# Antibody Fv edits against a DUF427 domain-containing protein

The target is a DUF427 domain-containing protein: MPKAIWNGAVLAESDKCEIVENNYYFPPDAIKREFFKDSSTHTTCGWKGVASYYSVEVDGQVNKDAAWYYPTPKDAAKNIAGYIAFWKGVKVEA

The starting Fv, numbered sequentially along each chain: VH: EVQLVESGGGLVQPGGSLRLSCAASGYTFTKSWSNWVRQAPGKGLEWVGDINMYDGETNYNQNFKDRFTISRDKSKNTAYLQMNSLRAEDTAVYYCARDTETYLPMDLLVYWGQGTLVTVSS VL: DIQMTQSPSSLSASVGDRVTITCRASESVYKGETYPLNWFQQKPGKAPKLLIYSNDILQSGVPSRFSGSGSGTDFTLTISSLQPEDFATYYCHQQYNFTQAFGQGTKVEIK

Predicted starting complex, target first:
């Protein structure tokens, strides 16, 4: 079962991830909200749309903008609307 | 190796038209965007617009939307910039640039051609 | 539309100097939202080259003497020890939604 792990904590776990560009997108109900902090950061992927971010905080340590999601993706990426993906040292184990 | 080659530049009179081409080789990304960026002599970079090579969706810098049209031929892996009603201030080197394939939620303009010169003069 | 202002427009420095270039993005295009910034290097007669993306991440093959920083609307490119091959013009770049813009450029000349 795919898991996202950072600084000793399981941030998300699900067997219902979507796989896009060989990357795991976790359902919004699969994340442990206590580790996620809102971010004002946005980026644009041309074919998926405008991404929003969370920072991850575990044991007082902050990994700024370590997670992204597309709240209103383009049609080609509608299957991952609201799904969360990780970078910046967050380990995803399948 | 990815290579981008612009062509179609040259001398054109004011009010004229010109079509630029950007042919890509060694490029296998399926949802890539092709960008046009220009640079007038001694001036900075100016983004003109882009096109999704897969579905043909376009975005434009507002300053060019009425006169410039971006298109592509997917089978030739080639993007085009059609420039109409050309003016002296459109004199520039025109670059094409393409993103790199990445899983990240951002497009990175990593691949650039050498540019093609358009001169608009009487 | 995105508007970005670089400072200075040009500078001269010696080999080994620390060089700092700033970029300010227009706040009028967003309300409390932030958009990461990219940096490009362009040498005379050559196409631009991506140096830094997402504020502070070095593109592959870029020397570690280059670094980026900043948040909100104010961003900085630093060259920690200027080398002769760093003679170039530097551009900041940002994407907001589906439009893009470059700063006007900063020319770095080696004394």
């Amino acid at each position: 079962m795919p898991k996202a792990i950072w600084n000793g904590a399981v941030l998300a776990e699900s067997d219902k991830c979507e796989i896009v560009e060989n990357n795991y997108y976790f359902p919004p109900d699969a994340i442990k909200r206590e580790f996620f902090k809102d971010s004002s950061t946005h980026t644009t992927c041309g074919w998926k749309g405008v991404a929003s971010y969370y920072s991850v905080e575990v044991d007082g340590q902050v990994n700024k903008d370590a997670a992204w999601y597309y709240p209103t993706p383009k049609d080609a990426a509608k299957n991952i609307a609201g799904y969360i993906a990780f970078w910046k040292g967050v380990k995803v184990e399948a | 190796e990815v290579q981008l080659v612009e062509s179609g530049g040259g001398l054109v009179q004011p009010g004229g038209s010109l079509r630029l081409s950007c042919a890509a080789s060694g490029y296998t990304f399926t949802k890539s965007w092709s960008n046009w960026v220009r640079q007038a002599p001694g001036k900075g970079l100016e983004w003109v617009g882009d096109i999704n090579m897969y579905d043909g969706e376009t975005n434009y810098n507002q300053n060019f939307k009425d006169r410039f049209t971006i298109s592509r031929d997917k089978s030739k892996n080639t993007a085009y910039l059609q420039m109409n009603s050309l003016r002296a201030e459109d004199t520039a080197v025109y670059y094409c640039a393409r993103d790199t394939e990445t899983y990240l939620p951002m497009d990175l303009l990593v691949y650039w051609g050498q540019g093609t010169l358009v001169t608009v003069s009487s | 539309d995105i508007q970005m202002t670089q400072s200075p427009s040009s500078l001269s420095a010696s080999v080994g100097d620390r060089v700092t270039i700033t970029c300010r993005a227009s706040e009028s295009v967003y309300k409390g939202e932030t958009y990461p910034l990219n940096w490009f290097q362009q040498k005379p007669g050559k196409a631009p080259k991506l140096l830094i993306y997402s504020n502070d991440i070095l593109q592959s093959g870029v020397p570690s003497r280059f670094s980026g920083s900043g948040s909100g609307t104010d961003f900085t490119l630093t060259i920690s020890s200027l080398q002769p091959e760093d003679f170039a013009t530097y551009y900041c770049h940002q994407q907001y939604n589906f439009t893009q813009a470059f700063g006007q450029g900063t020319k770095v000349e080696i004394k």

All structures and binding outcomes here are computed predictions, not measurements.

## Heavy E57D and T102L, light G32V and N97S

Heavy Glu57 forms a salt bridge with target Lys74, and light Asn97 a backbone hydrogen bond to target Thr44. Heavy Thr102 and light Gly32 graze target Glu21 and Ser40, respectively. With these edits, predicted binding drops sharply.

Both bonds survive, and Val32 adds a backbone bond to Ser40. However, Leu102 finds no steady partner and heavy Tyr103 leaves target Asn23, suggesting a disturbed CDR-H3.

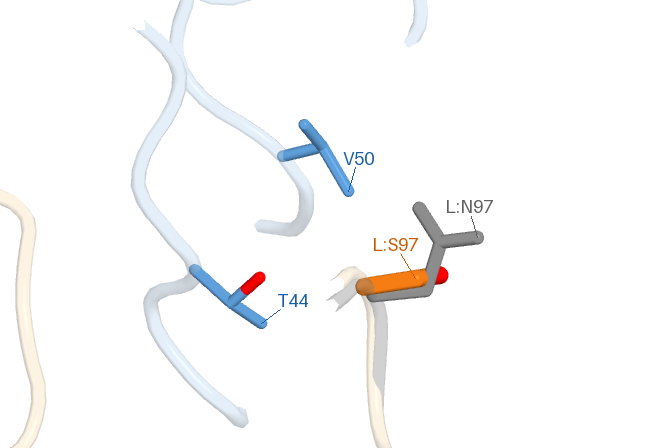
Light N97S near target Thr44 and Val50, with the old side chain gray, the new one orange and target residues blue. Here and below, any dashes link polar atoms that lie close in one sampled model; a bond that most other predictions lack is treated as absent in the text.

## Heavy K31Y and M106E

Lys31 in CDR-H1 rests on target Trp47, and Met106 in CDR-H3 on target Thr43. Predicted binding strength is far lower than for the working design.

The mutant cannot be placed reliably on the target. Burying a charge in place of methionine could be costly, although neither edit is isolated.

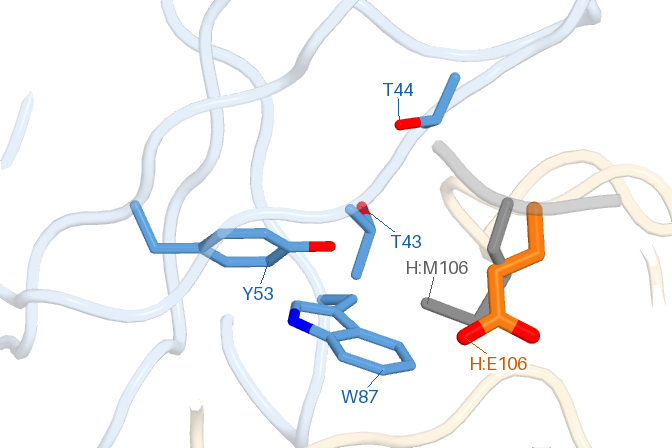
Heavy M106E with target Thr43, Thr44, Tyr53 and Trp87.

## Heavy L104P and D107E

In CDR-H3, Leu104 lies against target Trp87, while Asp107 touches target Cys45 and hydrogen-bonds to the Gly46 backbone. The computed result is a much worse binder.

No dependable complex emerges. Proline may constrain the loop, and the longer glutamate may overshoot Gly46.

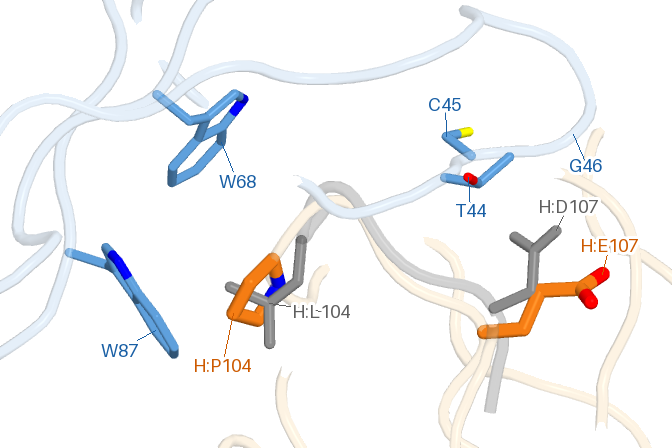
Heavy L104P and D107E with target Cys45, Gly46, Trp68 and Trp87.

## Heavy K31Q

This edit neutralizes the side chain lying on target loop residue Trp47. Modelled engagement of the target strengthens, and the mutant becomes the working design.

Gln31 keeps the contact, and heavy Phe29 joins it. A neutral neighbor may suit Trp47 better here, apparently outweighing two costs: heavy Glu101 approaches the like-charged target Glu21, and light Thr34 loses a hydrogen bond to target Ser40.

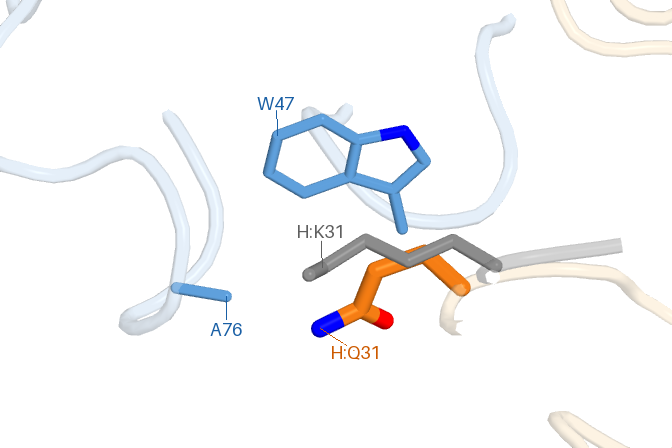
Heavy K31Q with target Trp47 and Ala76.

## Heavy Q31Y and W33M, light G32D and E33Y

Heavy Gln31 and Trp33 cover target Trp47 and Gly46. In CDR-L1, Gly32 brushes target Ser40 and Glu33 leans on target His42. Together, the edits increase predicted affinity, and all four carry forward.

Each position keeps its partner. Heavy Phe29 leaves Trp47, heavy Glu101 withdraws from target Glu21, and light Thr34 trades a bond to target Thr41 for one to Ser40. Tyrosine rings plausibly suit Trp47 and His42, but credit cannot be divided. Tyr31 being tolerated also casts suspicion on M106E in the earlier pair.

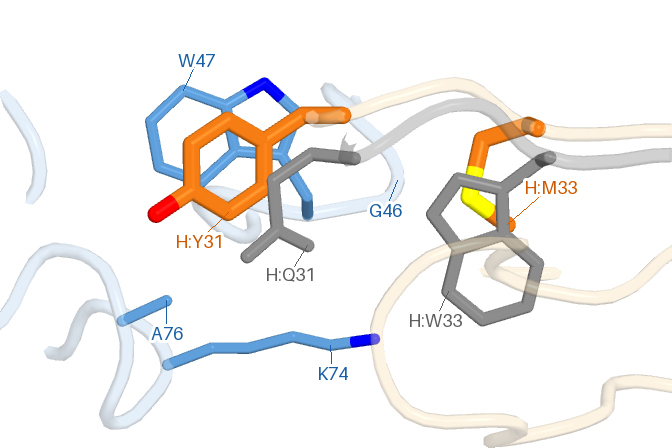
Heavy W33M and Q31Y with target Gly46 and Trp47.

## Heavy D107Y

Asp107 now bonds to the backbones of target Thr44 and Gly46 and touches Cys45. Compared with the working design, the mutant gives looser predicted binding.

Tyr107 merely rests on Thr44, which light Gln95 no longer touches, while heavy Met106 gains target Trp87. A short carboxylate probably fits this stretch of backbone in a way the bulky ring cannot.

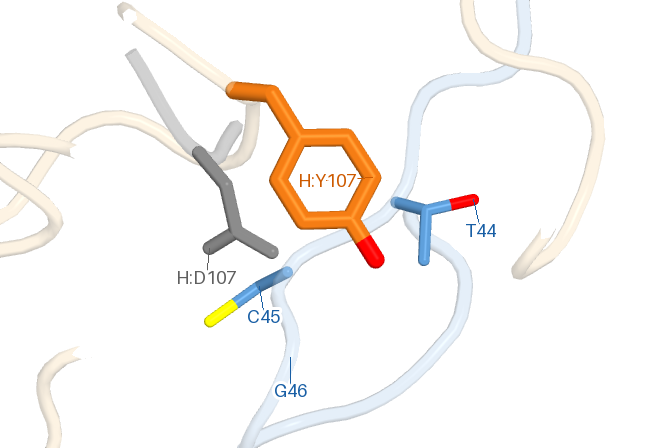
Heavy D107Y with target Thr44, Cys45 and Gly46.

## Heavy M106V

Met106 lies against Thr43 on a target strand. If valine replaces it, binding is expected to fall steeply.

Val106 still touches Thr43, so the contacts do not explain the loss. Methionine's long, flexible, nonpolar side chain may fill this space better than branched valine or charged glutamate.

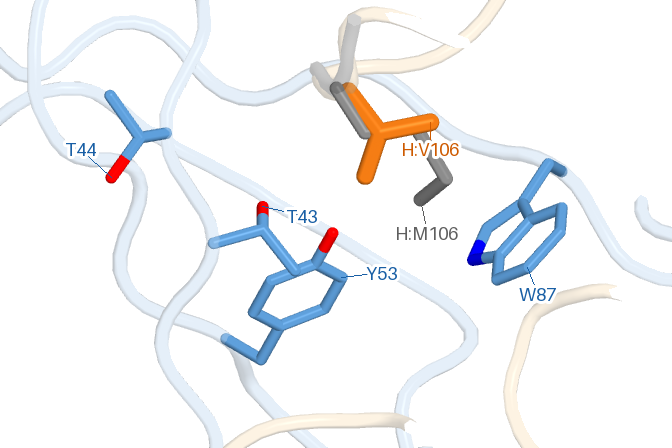
Heavy M106V with target Thr43, Thr44, Tyr53 and Trp87.

## Heavy L104P and light Y33G

Heavy Leu104 now contacts target Trp68 and Trp87, and light Tyr33 covers target His42. Modelled binding strength is lower than for the working design.

The antibody shifts on the target. Pro104 adds target Tyr53, but Gly33 only skims target Thr41. Heavy Phe29 and Thr30 gain target Trp47 and Glu21, respectively, while heavy Glu57 loses its salt bridge and heavy Tyr103 leaves target Asn23 and Trp68. The new contacts apparently fail to compensate.

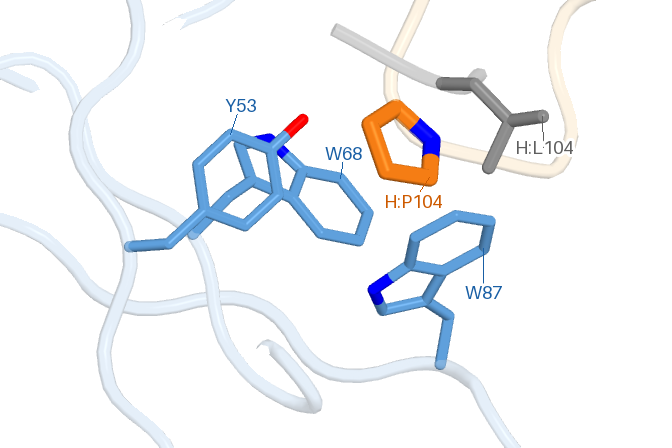
Heavy L104P with target Tyr53, Trp68 and Trp87.

## Heavy P105I and light Y33M

Heavy Pro105 nestles against target Ala51, Tyr53 and Trp68, with a backbone hydrogen bond to Thr43. Light Tyr33 meets target His42. The mutant is predicted to be a worse binder.

Met33 retains His42. Ile105 gives up Ala51 and Thr43, touching target Trp87 and bonding to Tyr70 instead, and heavy Leu104 moves from Trp87 to target Glu21 and Lys48. Proline's rigidity may keep CDR-H3 in register, though the light edit could also contribute.

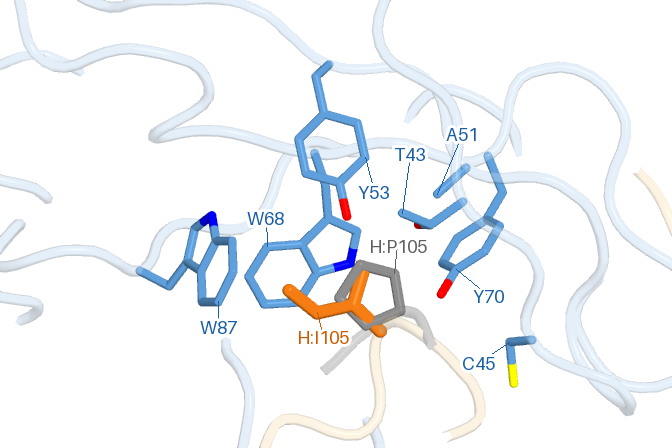
Heavy P105I with target Thr43, Ala51, Tyr53, Trp68, Tyr70 and Trp87.

## Light D32L, Y35G, P36Q and N97G

Asp32 grazes target Ser40, Tyr35 lies on target His42, and Pro36 on target Thr41 and Thr43. Asn97 bonds to target Thr44 through its backbone. Predicted engagement of the target wanes.

Leu32, Gln36 and Gly97 preserve their contacts, but Gly35 scarcely reaches His42, and light Thr34 loses a bond to the Ser40 backbone. Removing a ring and a proline probably loosens CDR-L1.

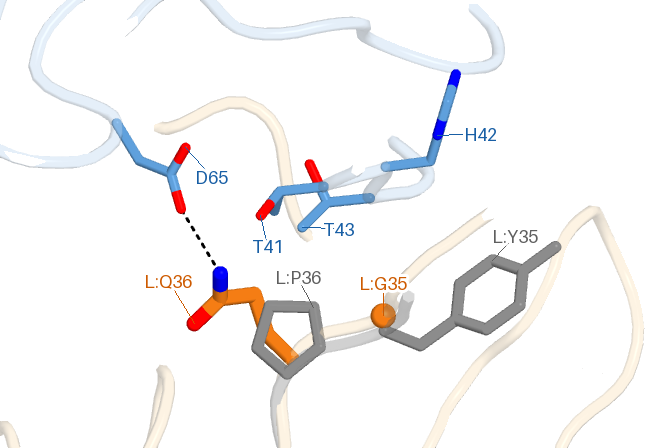
Light P36Q and Y35G with target Thr41, His42 and Thr43.

## Heavy Y103H, P105R and D107S, light Y33R

Heavy Tyr103 touches target Asn23 and Trp68, Pro105 sits among target aromatic rings, and Asp107 bonds to target Thr44 and Gly46. Light Tyr33 covers target His42. The edits greatly decrease predicted affinity.

The mutant's placement is too uncertain to assign contacts. A long, charged arginine probably fits proline's site poorly, but any of the edits could contribute.

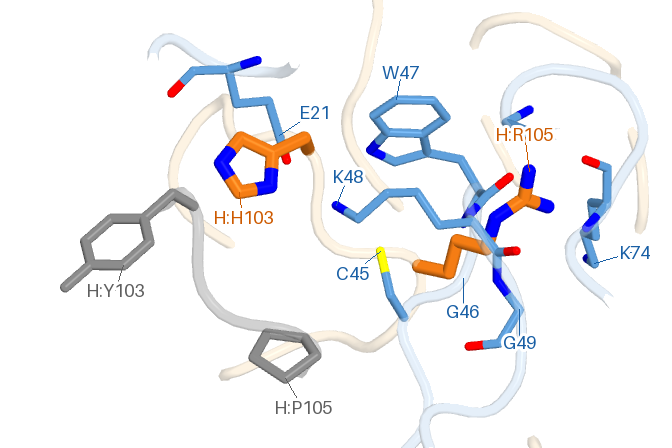
Heavy Y103H and P105R, overlaid on the working design's pose, near target Glu21, Trp47 and Lys48.

## Heavy Y31F, light Y33L, Y35P and S54I

Heavy Tyr31 rests on target Trp47, light Tyr33 and Tyr35 on target His42, and light Ser54 just reaches target Trp87. Relative to the working design, these edits produce much looser modelled binding.

Phe31 and Leu33 keep their partners, and Ile54 settles against Trp87. Pro35, however, loses His42, while light Thr34, Pro36 and Gln95 shed contacts with target Ser40, Thr41 and Thr44, respectively. A distorted CDR-L1 is a plausible cause.

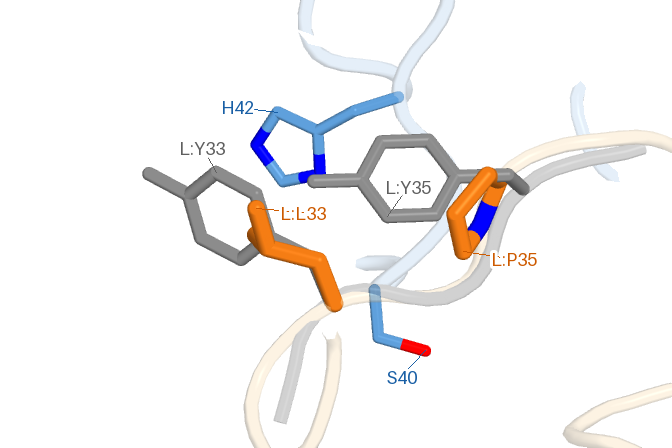
Light Y33L and Y35P with target Ser40 and His42.

## Light D32E

Asp32 makes only glancing contact with target Ser40. If it is lengthened to glutamate, predicted binding stays about flat, and the working design keeps aspartate.

Glu32 is equally peripheral, which probably explains why the extra methylene matters little.

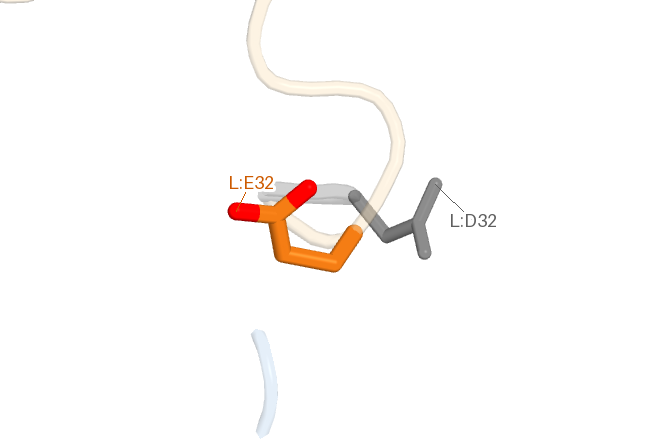
Light D32E, with no target residue close enough to be drawn.

## Heavy L104F and light Y33S

Heavy Leu104 spans target Trp68 and Trp87, and light Tyr33 lies against target His42. Predicted binding strength is below that of the working design.

Phe104 keeps only Trp87, while heavy Tyr103 loses Trp68 and heavy Pro105 loses target Ala51. Hydrogen bonds form from Ser33 to His42, heavy Tyr103 to target Asn23, and light Thr34 to target Thr41. They apparently do not repay the lost packing.

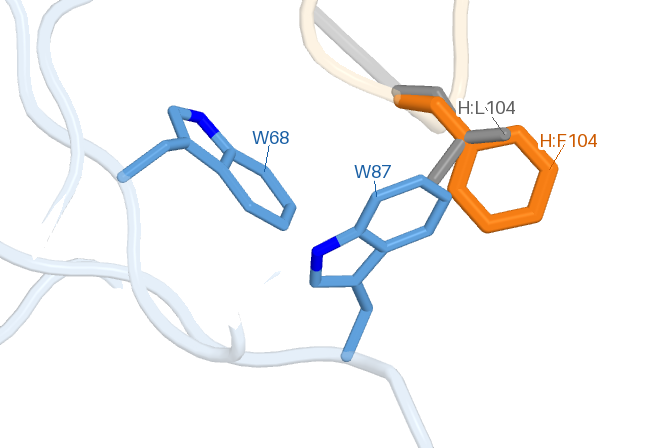
Heavy L104F with target Trp68 and Trp87.

## Light L37A and Q95H

Leu37 in CDR-L1 has no steady target partner, and Gln95 in CDR-L3 touches target Thr44. The mutant is predicted to be a better binder, and both edits are kept.

His95 retains the packing and adds a backbone hydrogen bond to Thr44, while light Pro36 leaves target Thr41. The new bond may explain the gain, although Ala37, still away from the target, could help indirectly.

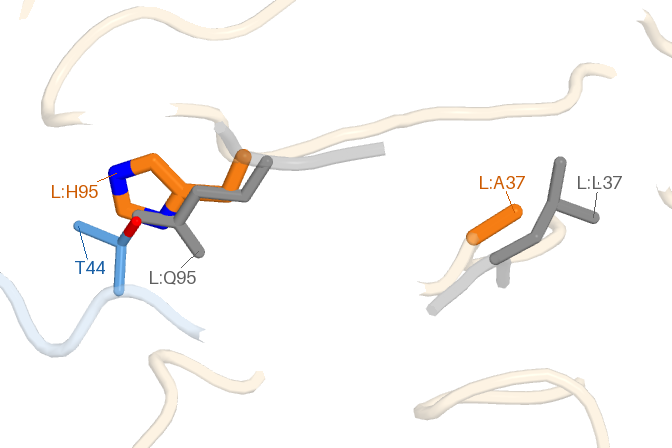
Light Q95H and L37A with target Thr44.

## The final design

This last mutant is the best overall, with a confidently modelled interface and far better predicted binding than the start. It carries heavy K31Y and W33M and light G32D, E33Y, L37A and Q95H.

Its sequence is: VH: EVQLVESGGGLVQPGGSLRLSCAASGYTFTYSMSNWVRQAPGKGLEWVGDINMYDGETNYNQNFKDRFTISRDKSKNTAYLQMNSLRAEDTAVYYCARDTETYLPMDLLVYWGQGTLVTVSS VL: DIQMTQSPSSLSASVGDRVTITCRASESVYKDYTYPANWFQQKPGKAPKLLIYSNDILQSGVPSRFSGSGSGTDFTLTISSLQPEDFATYYCHQHYNFTQAFGQGTKVEIK

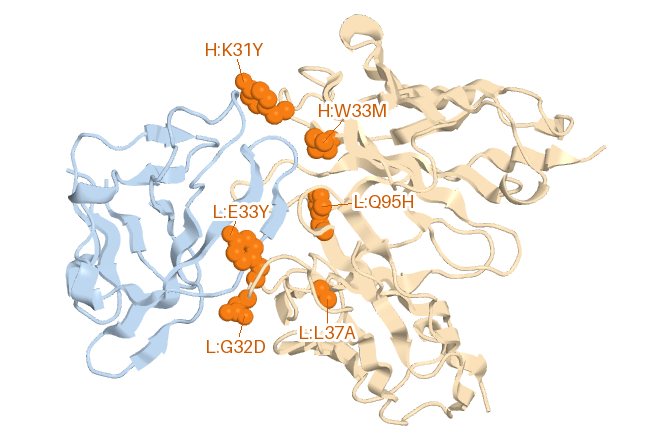
The final complex, with the target pale blue, the binder pale orange and side chains that differ from the start as orange spheres.

## What the target wants from a binder

The predictions favor hydrogen bonding along target Ser40 to Gly46, flanked by close packing. Light Thr34 bonds to Ser40 and His42. Light His95 and Asn97 and heavy Asp107 converge on Thr44, with that short carboxylate also reaching Gly46. A salt bridge from heavy Glu57 and packing by light Phe98 engage target Lys74.

Against target Trp68, Trp87 and Thr43, the favored CDR-H3 supplies aromatic Tyr103, aliphatic Leu104, rigid Pro105 and flexible, nonpolar Met106. The best design also sets heavy Tyr31 on target Trp47, heavy Met33 on target Gly46, and light Tyr33 and Tyr35 on target His42, though these preferences come from combined edits. Peripheral light position 32 accepts either acidic residue.

The predictions argue against altering heavy positions 104 to 107, most directly against valine at 106 and tyrosine at 107. With less certainty, they disfavor removing the rings around target His42, even when new contacts appear elsewhere.